The starting design was a 93-residue helical minibinder set against a DUF448 domain-containing protein from a Clostridiales bacterium.

Target sequence: MAKKIPMRMCVSCRERFAKKDLIRIVASADGTVQVDPTGRMPGRGAYVCHNPECMKKAVEHQQFDRGLHRKVDPDTIRPQLDQVKEDAPEK

Starting binder: MSKKEKIKEMLYYLLKDEIQDLKDFVDEAKKVMKDPKELEEMASSFKSEFKSLLKEAIKKGVLSKSILKIFKYYFNKKMNELKNLIKIYKKKQ

Backbone model:
């Protein structure tokens, strides 16, 4: 009925999540690829969930490339994803 | 860049990216995700978010009517493709 939360799929596990629960990777118009903590950075987005296995697979199997429609250097994105893991609230 | 130009760039790319997300989702629906109920949920999500972005862009007045009309055209075209797929998959159940 009126559940209204924007949903996207993780590039790795292909499960649906609320966008706010996903990590957005953005390819900006200038060619920069980076984690987008705001969800509003200009550019093309792709999403991965916070499951460490999904993040690992997305980097190792270059799963961001398809979603971003460009080649993604794993060495550019891996350290930023590692920082997201360190900055995440602990349970 | 000025504050207004930054907001224009942000909203321009958010609208463009939403259309691309819908396009990629339609491609996924053709290949793998064929459950009509899940497709309907995602269609509703795309439509709601696109409408919200349009309302923000209109309120801020940073994008021309011509650009907004073009975004609406492409979004609706892809949404109609998704709706047609949903109809097809419902008949196969």
């Amino acid at each position: 009925m009126a559940k209204k939360i924007p949903m996207r799929m993780c590039v790795s596990c292909r499960e649906r999540f609320a966008k706010k629960d996903l990590i957005r990777i953005v390819a900006s118009a200038d060619g920069t690829v980076q984690v987008d903590p705001t969800g509003r950075m200009p550019g093309r987005g792709a999403y991965v969930c916070h499951n460490p296995e999904c993040m690992k697979k997305a980097v190792e199997h270059q799963q961001f490339d398809r979603g971003l429609h460009r080649k993604v250097d794993p060495d550019t994105i891996r350290p930023q994803l590692d920082q997201v893991k360190e900055d995440a609230p602990e349970k | 860049m000025s504050k207004k130009e930054k907001i224009k760039e942000m909203l321009y790319y958010l609208l463009k990216d939403e259309i691309q997300d819908l396009k990629d989702f339609v491609d996924e629906a053709k290949k793998v995700m064929k459950d009509p109920k899940e497709l309907e949920e995602m269609a509703s999500s795309f439509k709601s978010e696109f409408k919200s972005l349009l309302k923000e862009a209109i309120k801020k007045g940073v994008l021309s009517k011509s650009i907004l009309k073009i975004f609406k055209y492409y979004f609706n075209k892809k949404m109609n493709e998704l709706k047609n797929l949903i109809k097809i998959y419902k008949k196969k159940q």

Binder helices 1 and 2 lay across an arginine-rich face of the target. Their acidic side chains paired with target R8, R14, R16, K19, R24, R40 and R44, while nonpolar ones rested on methionines, a proline and the long arginine side chains. All structures and binding effects here were computed, not measured.

## Trial 1: M42->V

Binder M42, on helix 2, rested against target M7 and R16. After M42->V, the binder was predicted to hold on far more loosely than the starting design. It could not be placed reliably. Valine is shorter and less suited to a helix, so it probably could not fill methionine's space.

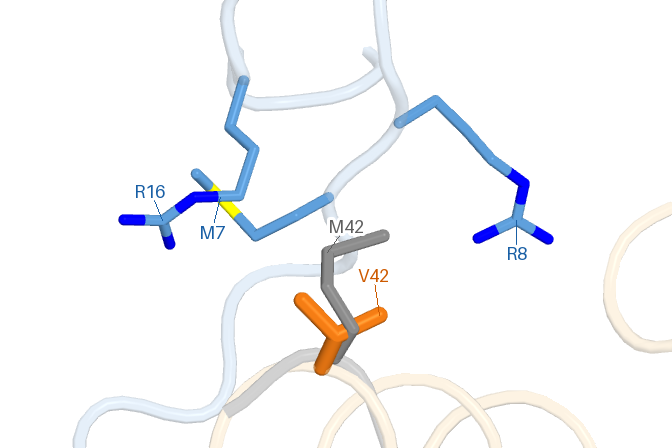
M42->V laid onto the earlier pose, with the old side chain gray, the new one orange, and target M7, R8 and R16 blue. In every panel, a dashed line is a polar contact in that particular model; the text follows the consensus of the predictions, so the two can differ.

## Trial 2: D21->S

Binder D21, on helix 1, formed salt bridges with target R8 and R44. Predicted affinity went down with D21->S. Serine only grazed R8, and binder E49 lost its own bridge to that arginine, while binder Y13 left target G43. The negative charge probably helped organize this basic patch.

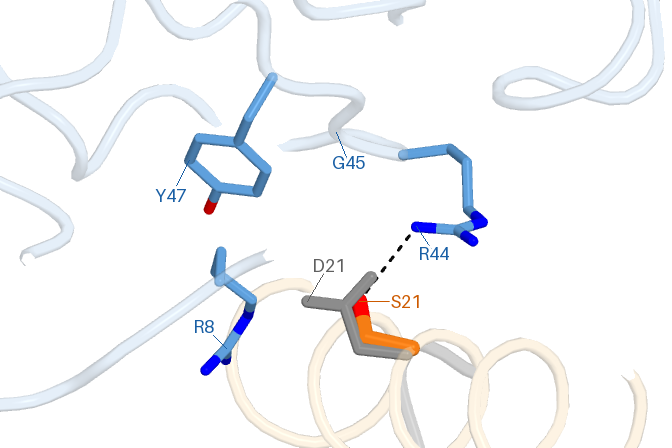
D21->S with target R8, R44, G45 and Y47.

## Trial 3: Y13->N/K23->D

On binder helix 1, Y13 lay over target P42 and G43, while binder K23 had no steady partner. The double mutant was predicted to stick far worse than the working design. Its position became uncertain. Losing ring-on-proline packing is a plausible cause, but neither mutation was tested alone.

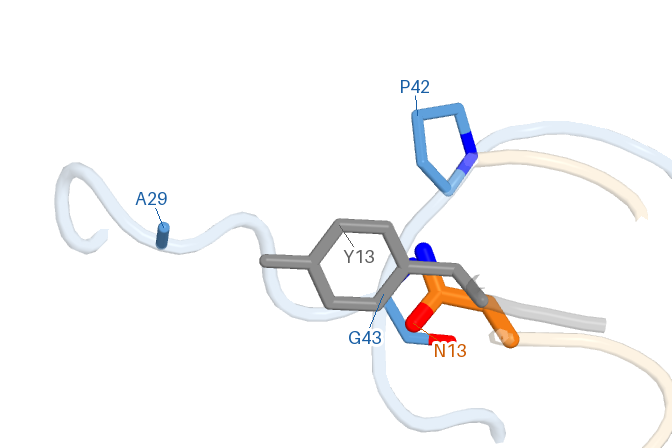
Y13->N with target A29, P42 and G43.

## Trial 4: F25->K/E49->I

Binder F25 (helix 1) touched target M9, and binder E49 (helix 2) lay against target P6 while bridging R8 and K19. Frankly, this mutant looked like a large step backward in the predictions. No dependable complex emerged. Charging a nonpolar contact or removing the salt bridges could each have been responsible.

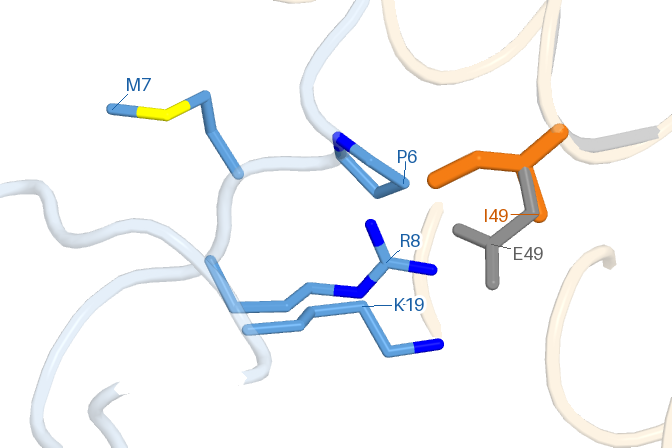
E49->I laid onto the earlier pose, with target P6, M7, R8 and K19.

## Trial 5: L14->E

Binder L14, on helix 1, leaned on target R40. In modelled binding, L14->E was severely impaired. The binder found no clear seat. An acid beside arginine sounds attractive, but leucine probably supplied nonpolar packing that a carboxylate could not replace.

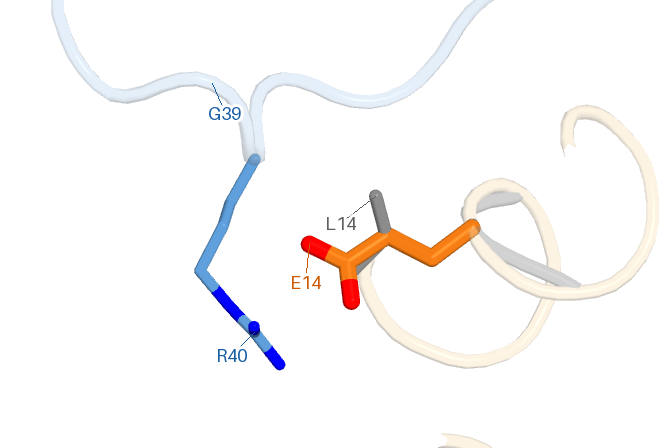
L14->E laid onto the earlier pose, with target G39 and R40.

## Trial 6: M10->K/E49->M

Binder M10 (helix 1) touched target R40, and binder E49 paired with target R8 and K19. After these mutations, the predicted grip was far looser than the working design's. The new contacts were unresolved. Lysine may repel R40, and methionine cannot form salt bridges, so either could have contributed.

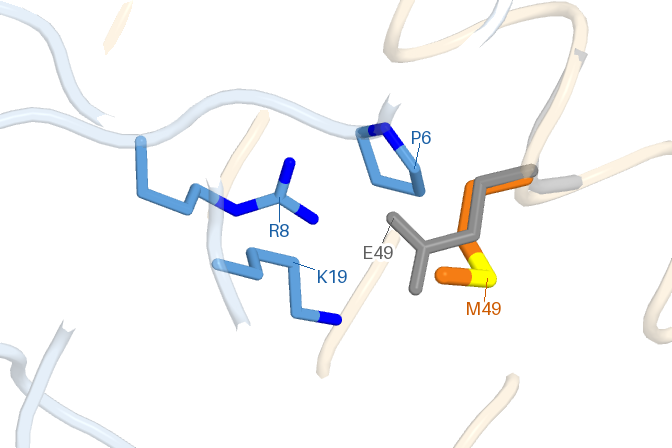
E49->M laid onto the earlier pose, with target P6, R8 and K19.

## Trial 7: Q20->L/S45->A

Binder Q20 (helix 1) touched target R44 and hydrogen-bonded to target H69, while binder S45 (helix 2) bonded to the backbone of target M7. Computed affinity fell sharply. No trustworthy placement remained. Neither new side chain can hydrogen-bond, which may explain the joint loss.

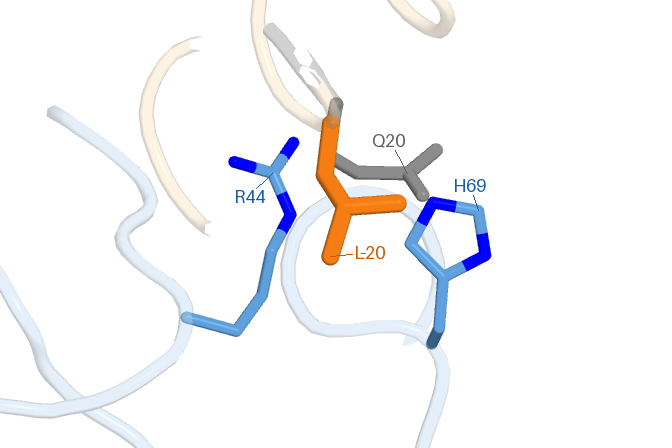
Q20->L laid onto the earlier pose, with target R44 and H69.

## Trial 8: E38->D/E41->S

Binder E38 and E41, on helix 2, met target R16 through packing and a salt bridge, respectively. The binder bearing both mutations was expected to stick far worse than the working design. It had no reliable orientation. Shortening one acid and removing the other probably left R16 poorly held.

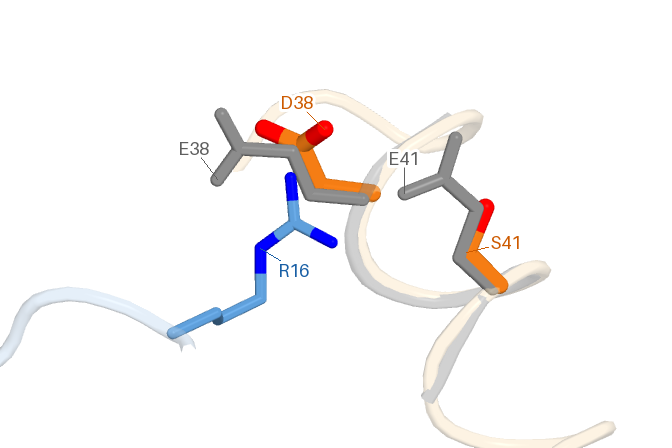
E38->D/E41->S laid onto the earlier pose, with target R16.

## Trial 9: E9->D/M33->A

Binder E9 (helix 1) touched target P42, and binder M33, in the following loop, touched target M9. As modelled, this mutant looked like a major setback. Its docking was uncertain. Both side chains became shorter and may have lost their reach, and aspartate also favors helices less than glutamate does.

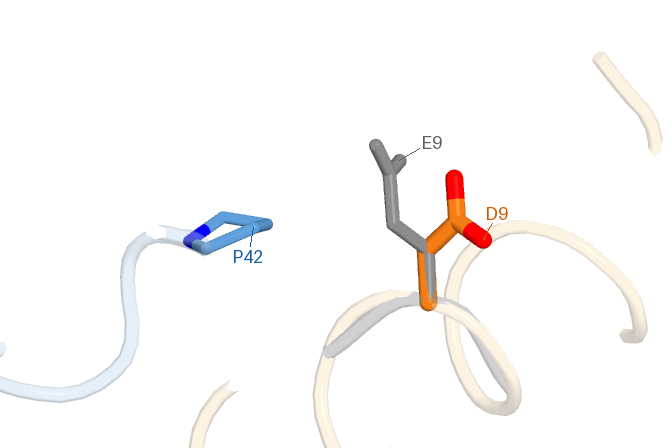
E9->D laid onto the earlier pose, with target P42.

## Trial 10: L14->I/D24->E

Binder L14 rested on target R40, while binder D24, further along helix 1, bridged target R44 and hydrogen-bonded to target H69. Predicted binding was badly impaired. No convincing arrangement was found. Both mutations preserve chemical class, suggesting that shape or length mattered at one or both sites.

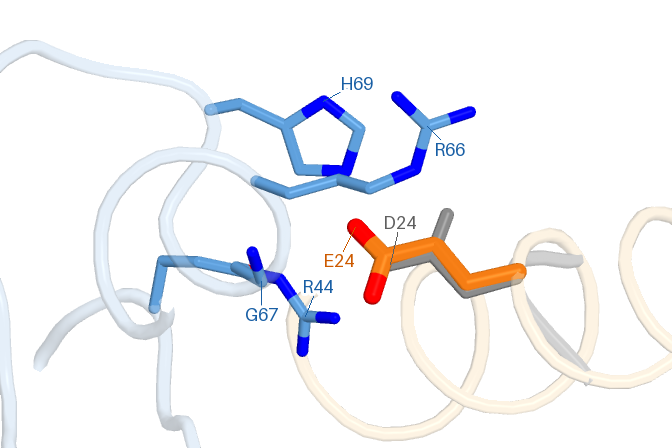
D24->E laid onto the earlier pose, with target R44, R66, G67 and H69.

## Trial 11: M79->I

Binder M79, on helix 3, made no steady target contact. After M79->I, the binder was predicted to hold on more tightly, and it became the working design. Isoleucine made no steady contact either, so the interface does not explain the gain. Better packing within the binder is one possibility.

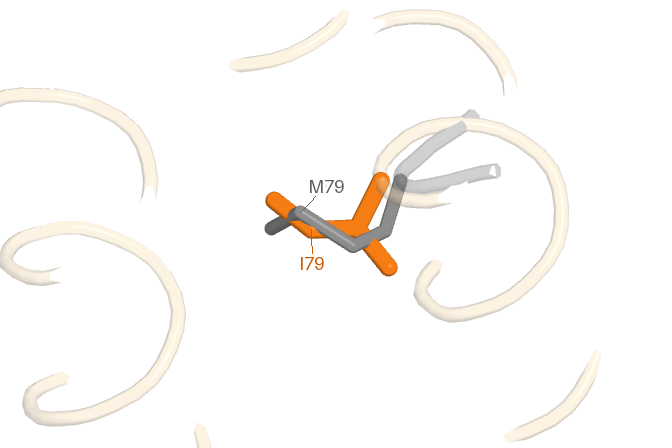
M79->I, with no target residue close enough to draw.

## Trial 12: K31->R/S44->E

In the working design, K31 (helix 1) had no steady partner and S44 (helix 2) touched target K4. Predicted affinity rose, and both mutations were kept. Binder R31 also lacked a steady partner, binder E44 only brushed target K4, and binder S45 lost a hydrogen bond to the backbone of target I5. These contacts do not explain the gain, though added negative charge may suit so basic a target.

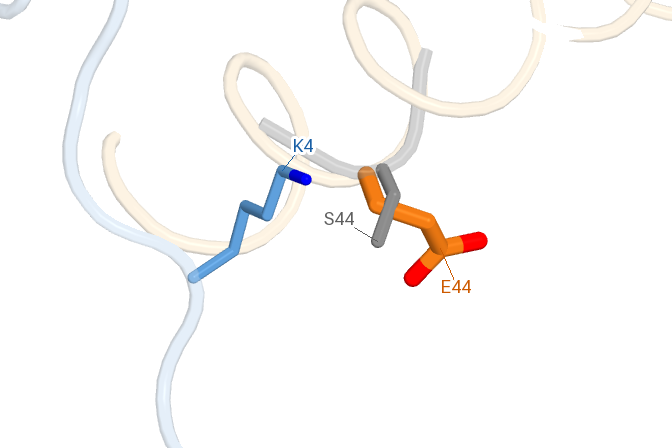
S44->E with target K4.

## Trial 13: V32->Y

Binder V32, at the end of helix 1, had no lasting target contact. With V32->Y, the binder was predicted to stick about as well as the working design, and the mutation was not kept. Tyrosine gained no steady partner, suggesting room for a ring but little use for one.

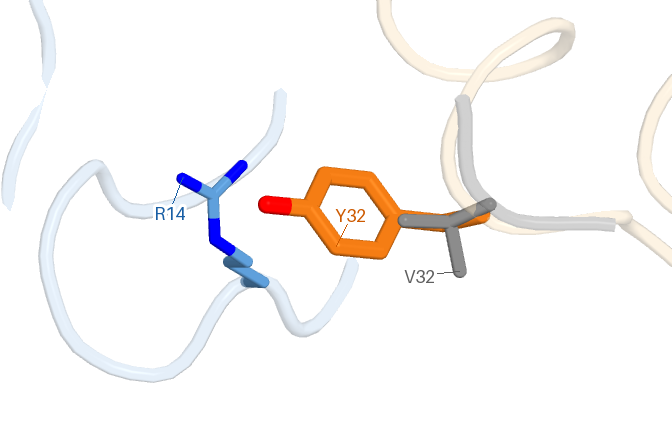
V32->Y with target R14.

## Trial 14: Y13->F/D17->N

Binder Y13 covered target P42 and G43. A helical turn away, binder D17 bridged target R24 and R44 and hydrogen-bonded to the backbone of target G45. Honestly, the prediction looked like a wash, and the working design stayed.

Binder F13 kept the contact with target P42, while binder N17 hydrogen-bonded to the backbone of target M41 and G43. Binder D21 traded its bridge to target R44 for packing and a hydrogen bond with target Y47, and binder D24 settled against R44. Binder E9 and E56 let go of target P42 and R40, respectively. Gains and losses may have roughly cancelled.

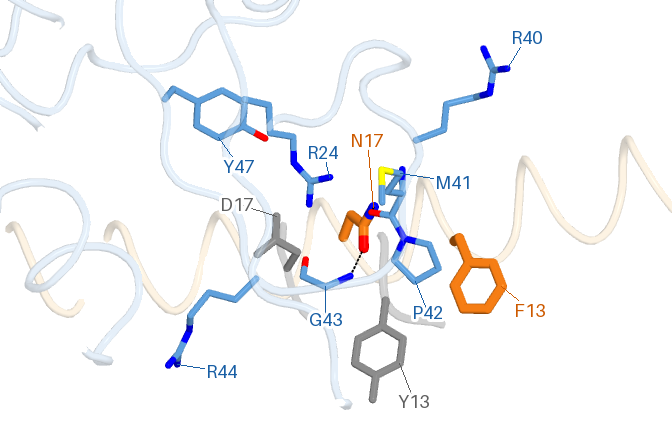
Y13->F/D17->N with target R24, R40, M41, P42, G43, R44 and Y47.

## Trial 15: K16->I

Binder K16, on helix 1, had no steady target partner. In computed binding, K16->I was greatly impaired. The binder could no longer be positioned with confidence. Contacts do not explain this, although a branched, nonpolar residue might have disturbed the helix.

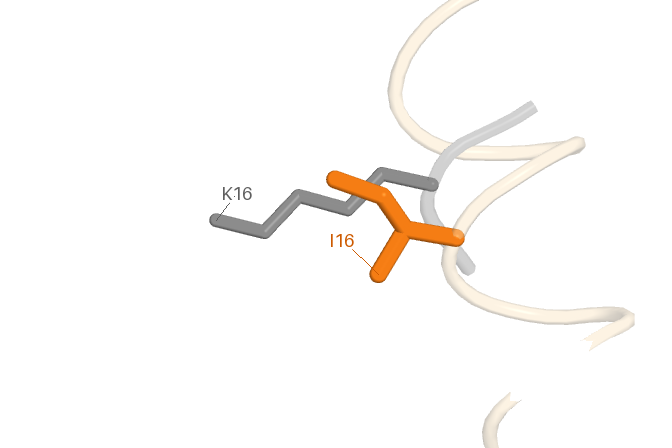
K16->I, with no target residue close enough to draw.

## Trial 16: D17->K

Binder D17 still paired with target R24 and R44 and the backbone of G45. After D17->K, the modelled hold was far looser than the working design's. No reliable complex appeared. Since neutral asparagine had been tolerated here, repulsion from the arginines or lysine's length is a likelier cause than loss of the acid alone.

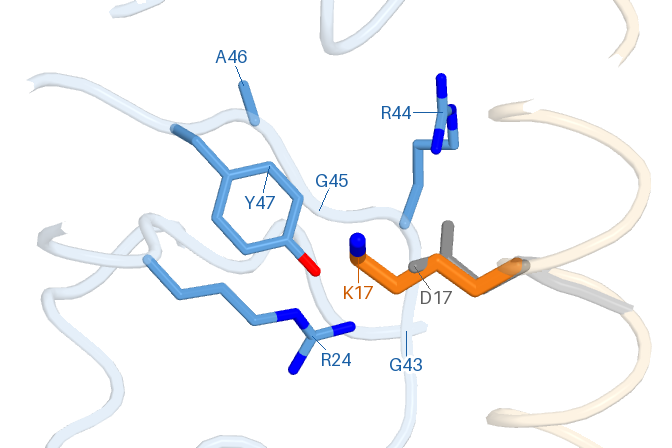
D17->K laid onto the earlier pose, with target R24, G43, R44, G45, A46 and Y47.

## Trial 17: L15->F/D17->N

Binder L15, on helix 1, made no steady target contact, while binder D17 engaged target R24, R44 and G45. Predicted affinity went up, and both mutations were kept.

Binder F15 found no steady partner, and binder N17 again bonded to the backbone of target M41 and G43. As before, binder D21 exchanged target R44 for Y47, and binder E9 and E56 lost their contacts. Binder R31 now sat near the like-charged target R14. The contrast with trial 14 could reflect F15 packing within the binder, the retention of Y13, or both, as D17->N was never tried alone.

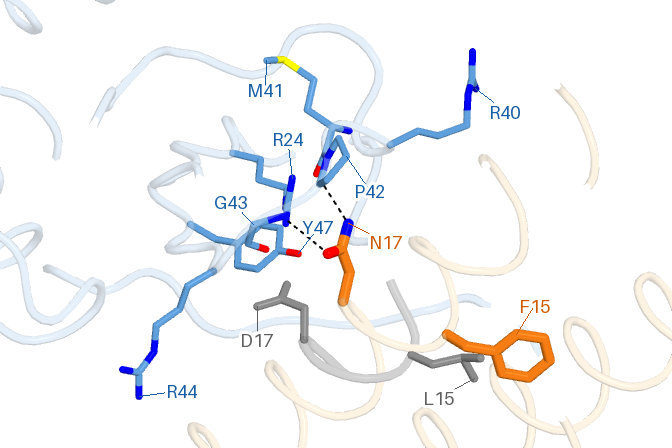
L15->F/D17->N with target R24, R40, M41, P42, G43, R44 and Y47.

## What the predictions favor

The best design carried L15->F/D17->N/K31->R/S44->E/M79->I. It was predicted to bind far better than the start, with a confidently modelled interface.

Final binder: MSKKEKIKEMLYYLFKNEIQDLKDFVDEAKRVMKDPKELEEMAESFKSEFKSLLKEAIKKGVLSKSILKIFKYYFNKKINELKNLIKIYKKKQ

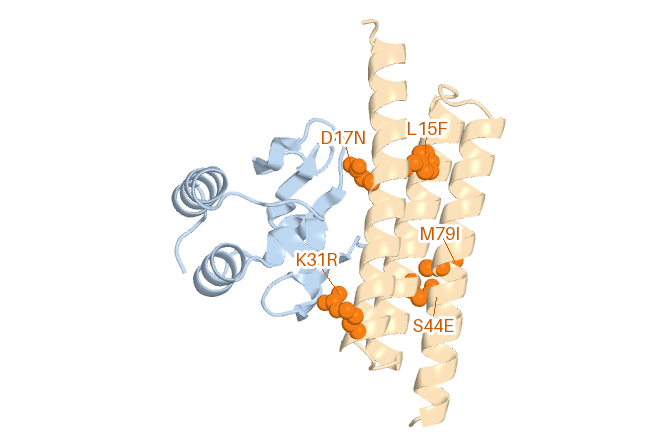
The final complex, with the target pale blue, the binder pale orange and the mutated side chains as orange spheres.

The predictions favor acids placed precisely against this target's basic face. Binder E18, D21 and E49 met target R8, with E49 also reaching target K19. Binder D24 met target R44, binder E28 met target R14, and binder E38 and E41 met target R16. Among these acids, only D21 was tested alone.

They also favor substantial packing side chains: binder M10 and L14 on target R40, binder Y13 on target P42, and binder M42 and F46 around target M7 and R8. Backbone hydrogen bonds from binder N17, S45 and S48 completed the fit, with position 17 accepting aspartate or, alongside another mutation, asparagine.

In the binder, the predictions argue against lysine at 17, glutamate at 14, serine at 21, valine at 42 and isoleucine at 16. Even conservative interface swaps fared badly as a pair, and positions without steady target contacts, such as 16 and 79, could move predicted binding either way.